The starting design is a 75-residue minibinder that lays a strand alongside a strand of its target, a bacterial DUF2461 family protein.

Target sequence: DLKKLRQEIDYNFADFQKIIQHKNFRAVYGDLDLSAELSLSRAPKGYEEDNPAIKYIKLKSFIATHTIADSTLTDKSLVKQITQSFKALHPL

Starting binder sequence: GVLRLTAPLNRPFAGGGPFPAAGDPREPARELAAALDKLRERVDPNGPPMRADVSSLSDEKIRAARDLIEAALNQ

In silico complex, binder last:
């Protein structure tokens, strides 16, 4: 339910922000996927464009993506990197 | 090619069940998905499932990744 999720993010933005700006999350994912095709072009009804959480409130889907290079798929470090991806999501 | 590991955060899994209905039909892709879920269960059993987008990868690369994960699981 996007309406409830937007309300939660708006109301609890400081807590939301602590999770997605945590060093482990940022190192693995950077940010949530903010691609234009996953986002509304304008703020949804009831929200202003200057809302500090607006880039997350505009999301149609909330996903985090870790992209692993082709060359890593045959390297011994692969499992370590995958493990880091799982662990970076732990506080969520 | 790349492997994209995607975690849905408050998405269809909450409403539709634990597994995506559709994915890459290739047998190596299904085997890698299963291996990834086993690894997640070991590392962070309460964490969200991760989807592996292997659409840009050859079967050989998918099998290589699966083999590395299975080797680690057999430790």
């Amino acid at each position: 339910d996007l309406k409830k999720l937007r309300q939660e993010i708006d109301y609890n933005f400081a807590d939301f922000q602590k999770i997605i700006q945590h060093k482990n999350f940022r190192a693995v994912y950077g940010d949530l996927d903010l691609s234009a095709e996953l986002s509304l072009s304008r703020a949804p009804k009831g929200y202003e464009e200057d809302n500090p959480a607006i880039k997350y409130i505009k999301l149609k889907s909330f996903i985090a993506t870790h992209t692993i290079a082709d060359s890593t798929l045959t390297d011994k470090s692969l499992v370590k990197q995958i493990t880091q991806s799982f662990k970076a999501l732990h506080p969520l | 090619g790349v492997l994209r590991l995607t975690a849905p955060l408050n998405r269809p899994f909450a409403g539709g069940g634990p597994f995506p209905a559709a994915g890459d039909p290739r047998e190596p892709a299904r085997e890698l998905a299963a291996a990834l879920d086993k690894l997640r269960e070991r590392v962070d059993p309460n964490g969200p499932p991760m989807r592996a987008d292997v659409s840009s990868l050859s079967d050989e690369k998918i099998r290589a990744a699966r083999d590395l994960i299975e080797a680690a699981l057999n430790q």

Binder Leu3, Leu5, Ala7 and Leu9 form backbone hydrogen bonds with target Ile68, His66, Ala64 and Phe62. The binder's first helix rests against target Val79, Ile82 and Phe86, and its second lies by target Asp70, Leu73, Thr74 and Leu78. All the structures and shifts in binding described here are computed predictions, not experimental observations. Each step makes one or two changes to the current lead, the best binder so far.

What does L5Y do in the middle of the binder's strand? It is expected to hurt badly. The leucine nestles against target Ile68 and Ile82. Tyrosine keeps those neighbors and the backbone pairing, and adds hydrogen bonds to target His66 and Ser85. The contacts alone do not explain the loss, though a large, polar-tipped ring may fit poorly in a space suited to leucine.

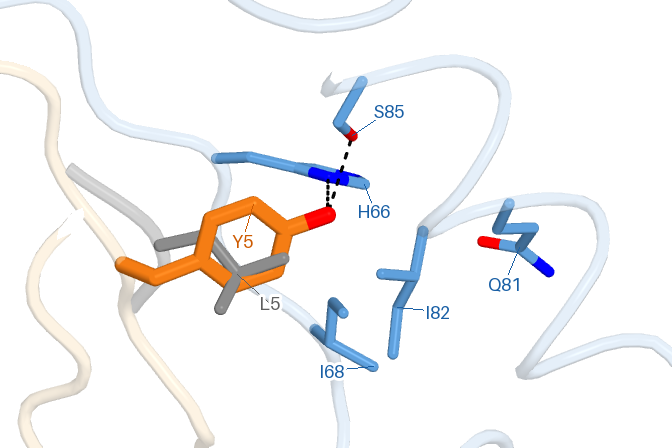
L5Y beside target His66, Ile68, Ile82 and Ser85, with the old side chain in gray, the new one in orange and target residues in blue. Here and below, any dashes link polar atoms that lie close in one sampled model; the discussion ignores those that don't recur across predictions.

How do V2N and L9M fare, in the loops at either end of that strand? Together they are expected to help, and both enter the current lead. Binder Asn2 stays against target Thr67, as valine did, and adds a hydrogen bond to the backbone of target Asp70. Where leucine met target Phe62 and Leu92, the flexible methionine spreads over Phe25, Leu32, Phe62, Ile63, Ala64 and Leu89. Either the polar bond or the wider hydrophobic contact could account for the gain.

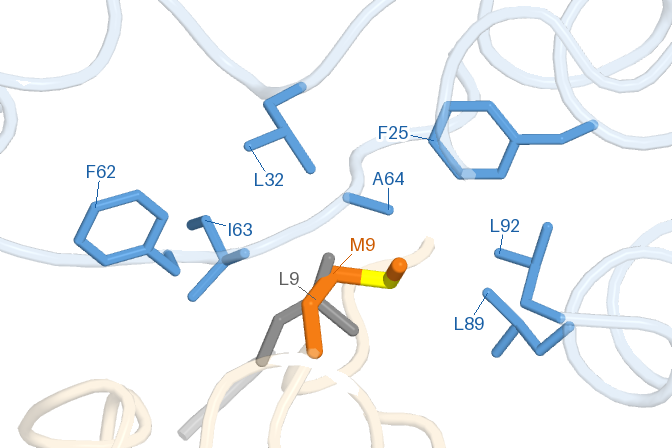
L9M among target residues including Phe25, Leu32, Phe62 and Leu92.

What happens when R4G removes a side chain from the strand? Binding is expected to suffer. In the current lead, binder Arg4 forms a salt bridge with target Asp33 and leans on target Thr65. Glycine loses the bridge and only grazes the target's strand. Its flexibility may also loosen the binder's own strand.

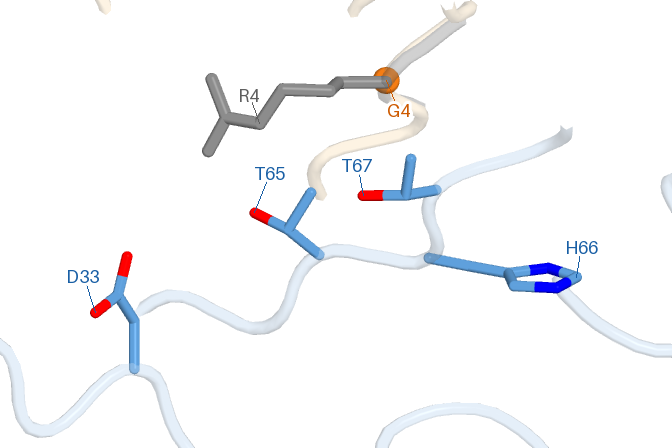
R4G near target Asp33, Thr65, His66 and Thr67.

What about L5V, with its smaller hydrophobic side chain? This is expected to hurt, though less than tyrosine. Valine keeps the backbone bond to target His66 but no longer reaches target Ile68 or Ile82. With both a larger and a smaller residue faring worse, the site seems to call for something of leucine's size and shape.

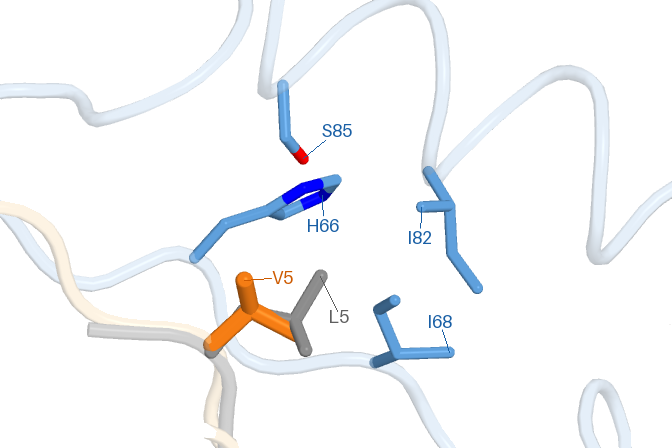
L5V near target His66, Ile68, Ile82 and Ser85.

How does L68R play out on the binder's second helix? The change is expected to help and is carried forward. Leucine lay against target Thr74, Asp75 and Leu78. Arginine keeps that contact and adds hydrogen bonds to the backbone of target Thr74 and Asp75. A long side chain with a polar tip plausibly suits this spot, where hydrophobic surface meets exposed backbone.

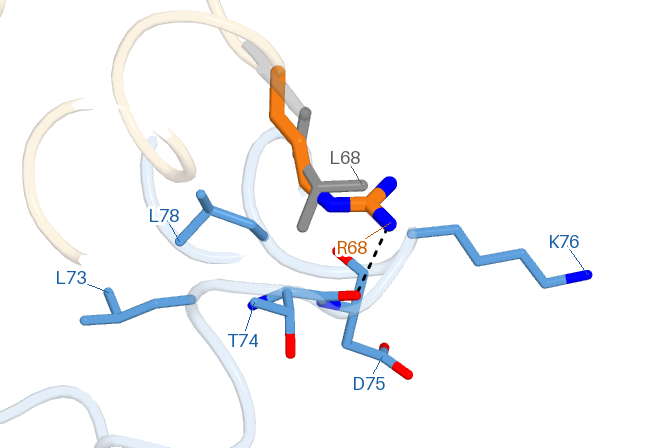
L68R beside target Thr74, Asp75 and Leu78.

What follows if R68Q puts a neutral amide at the same position? No real difference is expected, so arginine stays. Glutamine gives up some of arginine's surface contact, but still touches target Leu78 and bonds to the backbone of target Leu73 and Asp75. This suggests that hydrogen bonding to the backbone matters more here than positive charge.

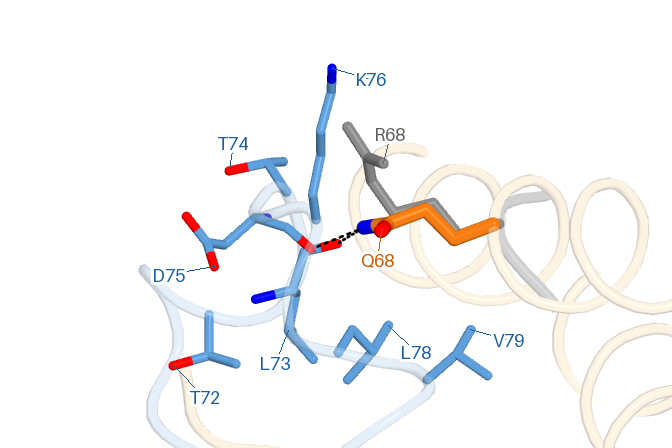
R68Q beside target Leu73, Thr74, Asp75 and Leu78.

What comes of R11M, in the long loop after the binder's strand? Predicted binding stays about level, and the change is not kept. Arginine has no lasting contact with the target, while methionine finds target Phe16. Elsewhere, binder Pro12 gains target Ile19, but binder Ala7 and Leu36 lose target Leu89 and Ile82, so gains and losses may cancel.

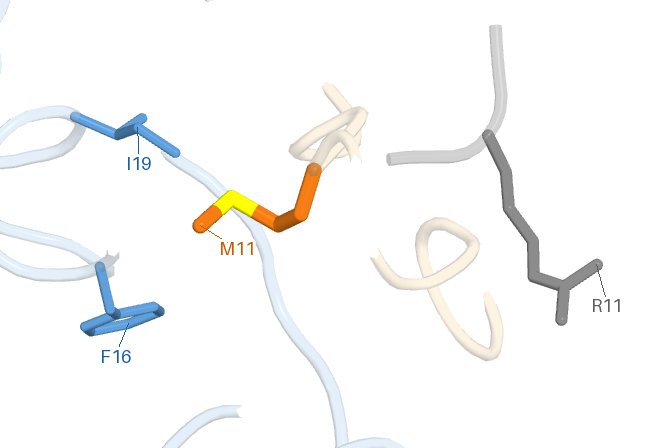
R11M near target Phe16 and Ile19, with the old binder laid onto the new pose.

How does the binder respond to P18G and L57T, in separate loops? The pair is expected to hurt a great deal. Binder Pro18 only brushes target Lys60 and Ser61, and glycine makes no lasting contact. Threonine at position 57 trades leucine's hydrophobic contact with target Leu73 for a hydrogen bond to target Asp70. The salt bridge from binder Arg4 also disappears. A floppier loop, the uncovered Leu73 or both could be responsible.

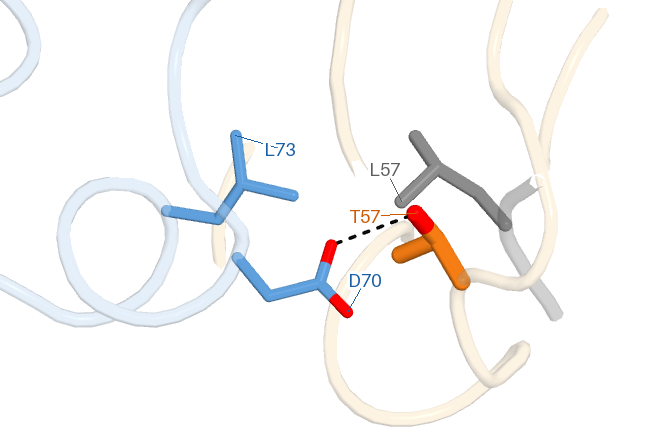
L57T beside target Asp70 and Leu73.

What if K61Y and I69F place aromatic rings on the second helix? A large loss is expected, and the variant cannot be placed reliably on the target, so its contacts are unknown. In the current lead, binder Lys61 forms a salt bridge with target Asp70 and touches Leu73, while binder Ile69 meets target Ile82. Tyrosine cannot supply that charge, and phenylalanine may crowd the helix, but the blame cannot be divided.

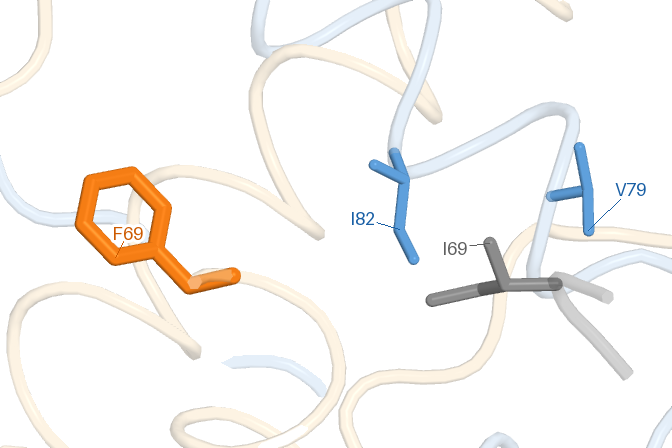
I69F near target Val79 and Ile82, with the variant laid onto the earlier design's pose.

Where does N10R, early in the long loop, leave the design? It is expected to help and joins the current lead. Asparagine only skims target Leu5 and Phe62, whereas the arginine residue makes a backbone-to-backbone hydrogen bond with target Leu92. Binder Leu5 also regains target Ile82, and binder Thr6 regains target Ile63. Because the new bond uses the main chain, the benefit may come from how the loop settles.

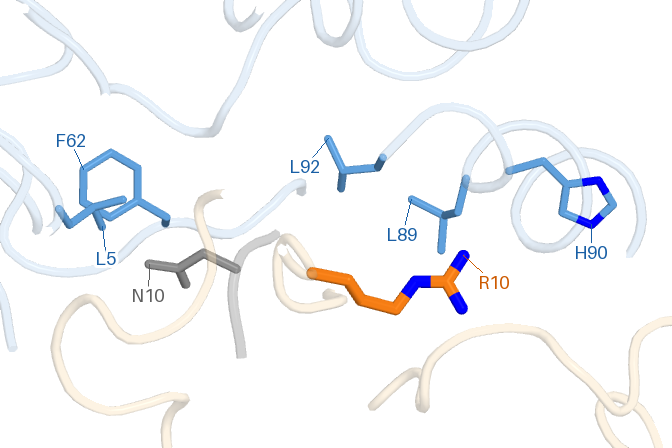
N10R near target Leu5, Phe62 and Leu92.

What is the effect of R40Q on the binder's first helix? It is expected to leave binding much the same, and arginine remains. Both side chains lie against target Phe86. That contact probably uses the hydrocarbon stem they share, with little need for a charged tip.

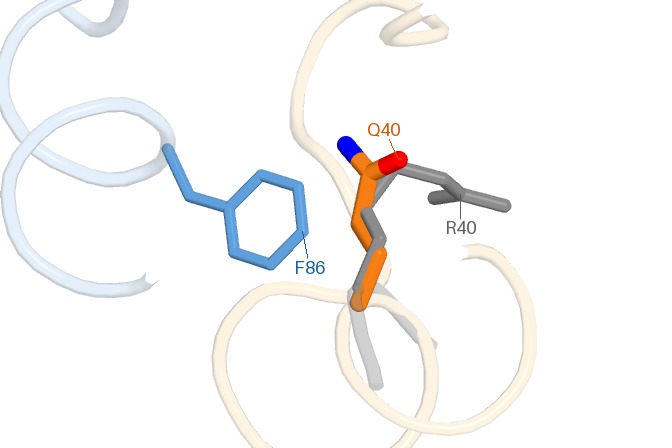
R40Q beside target Phe86.

And P20V, farther along the long loop? This step is expected to hurt severely. Binder Pro20 rests on target Ile63, while valine makes no lasting contact with the target. Valine is hydrophobic too, so the likely difference is proline's ring, which restricts the backbone and may hold the loop in place.

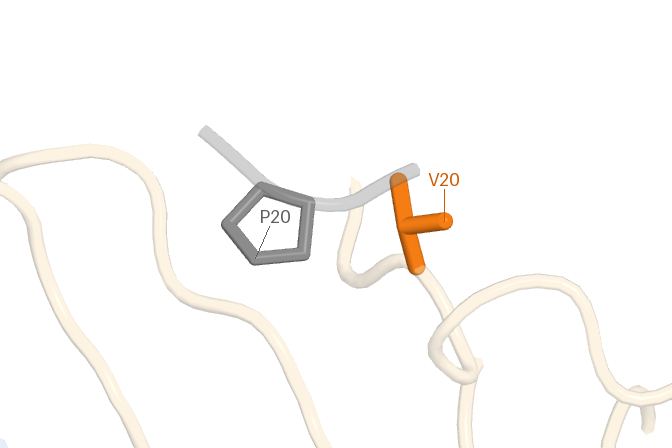
P20V with the old binder laid onto the new pose and no target residue close enough to be drawn.

What do P12H and A14F bring to the same loop? Together they are expected to hurt. Binder Pro12 sits against target Ile19, which histidine only brushes. Alanine at position 14 has no lasting contact, and phenylalanine merely grazes target Leu5. Binder Pro18 also loses its backbone bond to target Ser61. Either change may disturb the loop's shape while offering little in return.

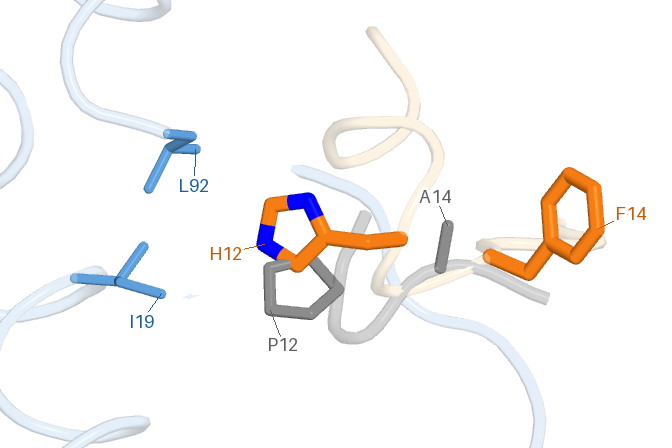
P12H and A14F near target Ile19 and Leu92.

How does T6S, which trims a methyl group from the strand, compare? Little change is expected, and threonine is retained. Binder Thr6 touches target Ile63 and Thr65, while serine instead makes a hydrogen bond to Thr65. The exchange appears roughly even, so either small hydroxyl-bearing residue may serve.

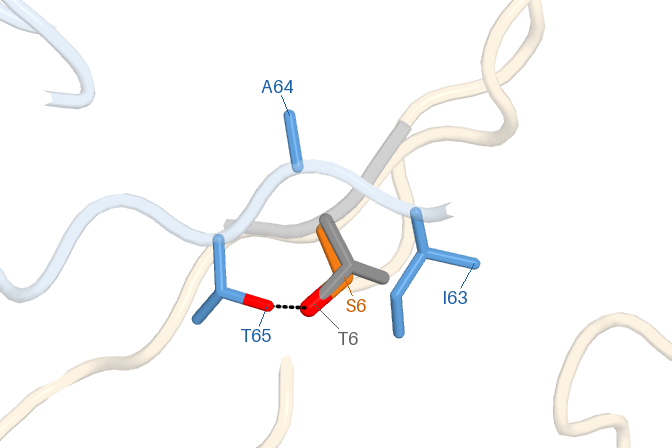
T6S beside target Ile63, Ala64 and Thr65.

What results from R4K and M9I, which each keep their chemical class? They are expected to hurt binding. Lysine remains positive but loses arginine's salt bridge to target Asp33 and only skims the target's strand. Binder Met9 by now touches target Phe16, Ile19, Leu32, Phe62 and Leu92, and the shorter isoleucine misses Phe16 and Ile19. Reach may matter at both positions, though this step cannot separate them.

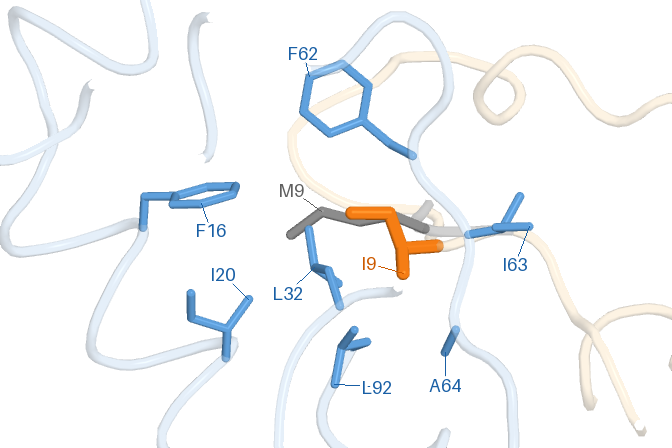
M9I among target residues including Phe16, Leu32, Phe62 and Leu92.

What does P48K do in the loop after the first helix? Here the change is expected to hurt. Binder Pro48 lies against target Leu89, but lysine finds no lasting partner, and binder Leu36 loses touch with target Phe86. A compact, rigid residue probably suits this hydrophobic spot better than a flexible, charged one.

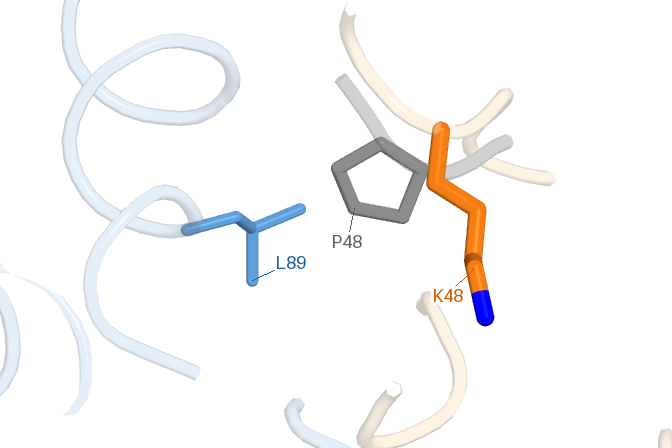
P48K near target Leu89.

How do P8R, at the strand's end, and M50F, in a loop, turn out? The combination is expected to hurt heavily. Binder Pro8 has only glancing contacts, as does the arginine. Phenylalanine meets the same target residues as methionine: Ser85, Phe86 and Leu89. These contacts explain little, but binder Arg4 loses its salt bridge and binder Ala7 loses target Leu89, suggesting that one or both changes shift the strand.

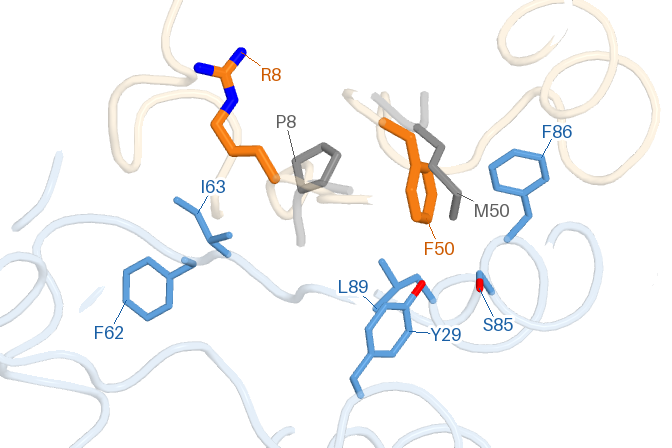
M50F and P8R near target Phe62, Ser85, Phe86 and Leu89.

The best design overall carries V2N, L9M, L68R and N10R. It is predicted to bind far better than the starting design, and its modelled interface is a confident one.

Final binder sequence: GNLRLTAPMRRPFAGGGPFPAAGDPREPARELAAALDKLRERVDPNGPPMRADVSSLSDEKIRAARDRIEAALNQ

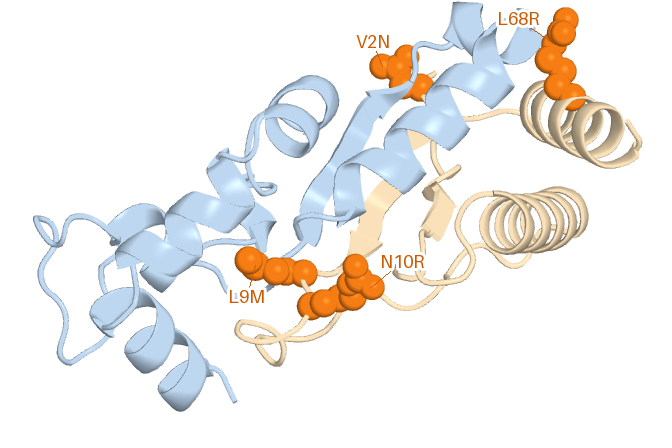
The whole final complex, with the target in pale blue, the binder in pale orange and the side chains that differ from the start as orange spheres.

The predictions favor a binder that pairs its backbone with the target from Phe62 to Ile68 and fills the neighboring hydrophobic surface with well-fitted side chains. That means leucine at binder position 5, against target Ile68 and Ile82, and arginine at position 4, reaching target Asp33. Asn2 and the long, flexible Met9 are favored as a pair, and Arg10 is favored in the loop. Binder position 68 suits a long side chain that can hydrogen-bond to the target backbone around Asp75.

Binder Leu36, Leu39 and Val43 cover the target helix around Phe86, although none was varied. Binder Leu57, Lys61, Ile69 and Met50 look worth keeping, with the caveat that each was changed only alongside another residue. Positions 6, 11 and 40 tolerate the substitutions tried. The predictions argue against enlarging or shrinking binder Leu5, shortening Arg4, adding aromatic rings at both 61 and 69, and replacing the binder's prolines, most clearly Pro20 on target Ile63 and Pro48 on target Leu89.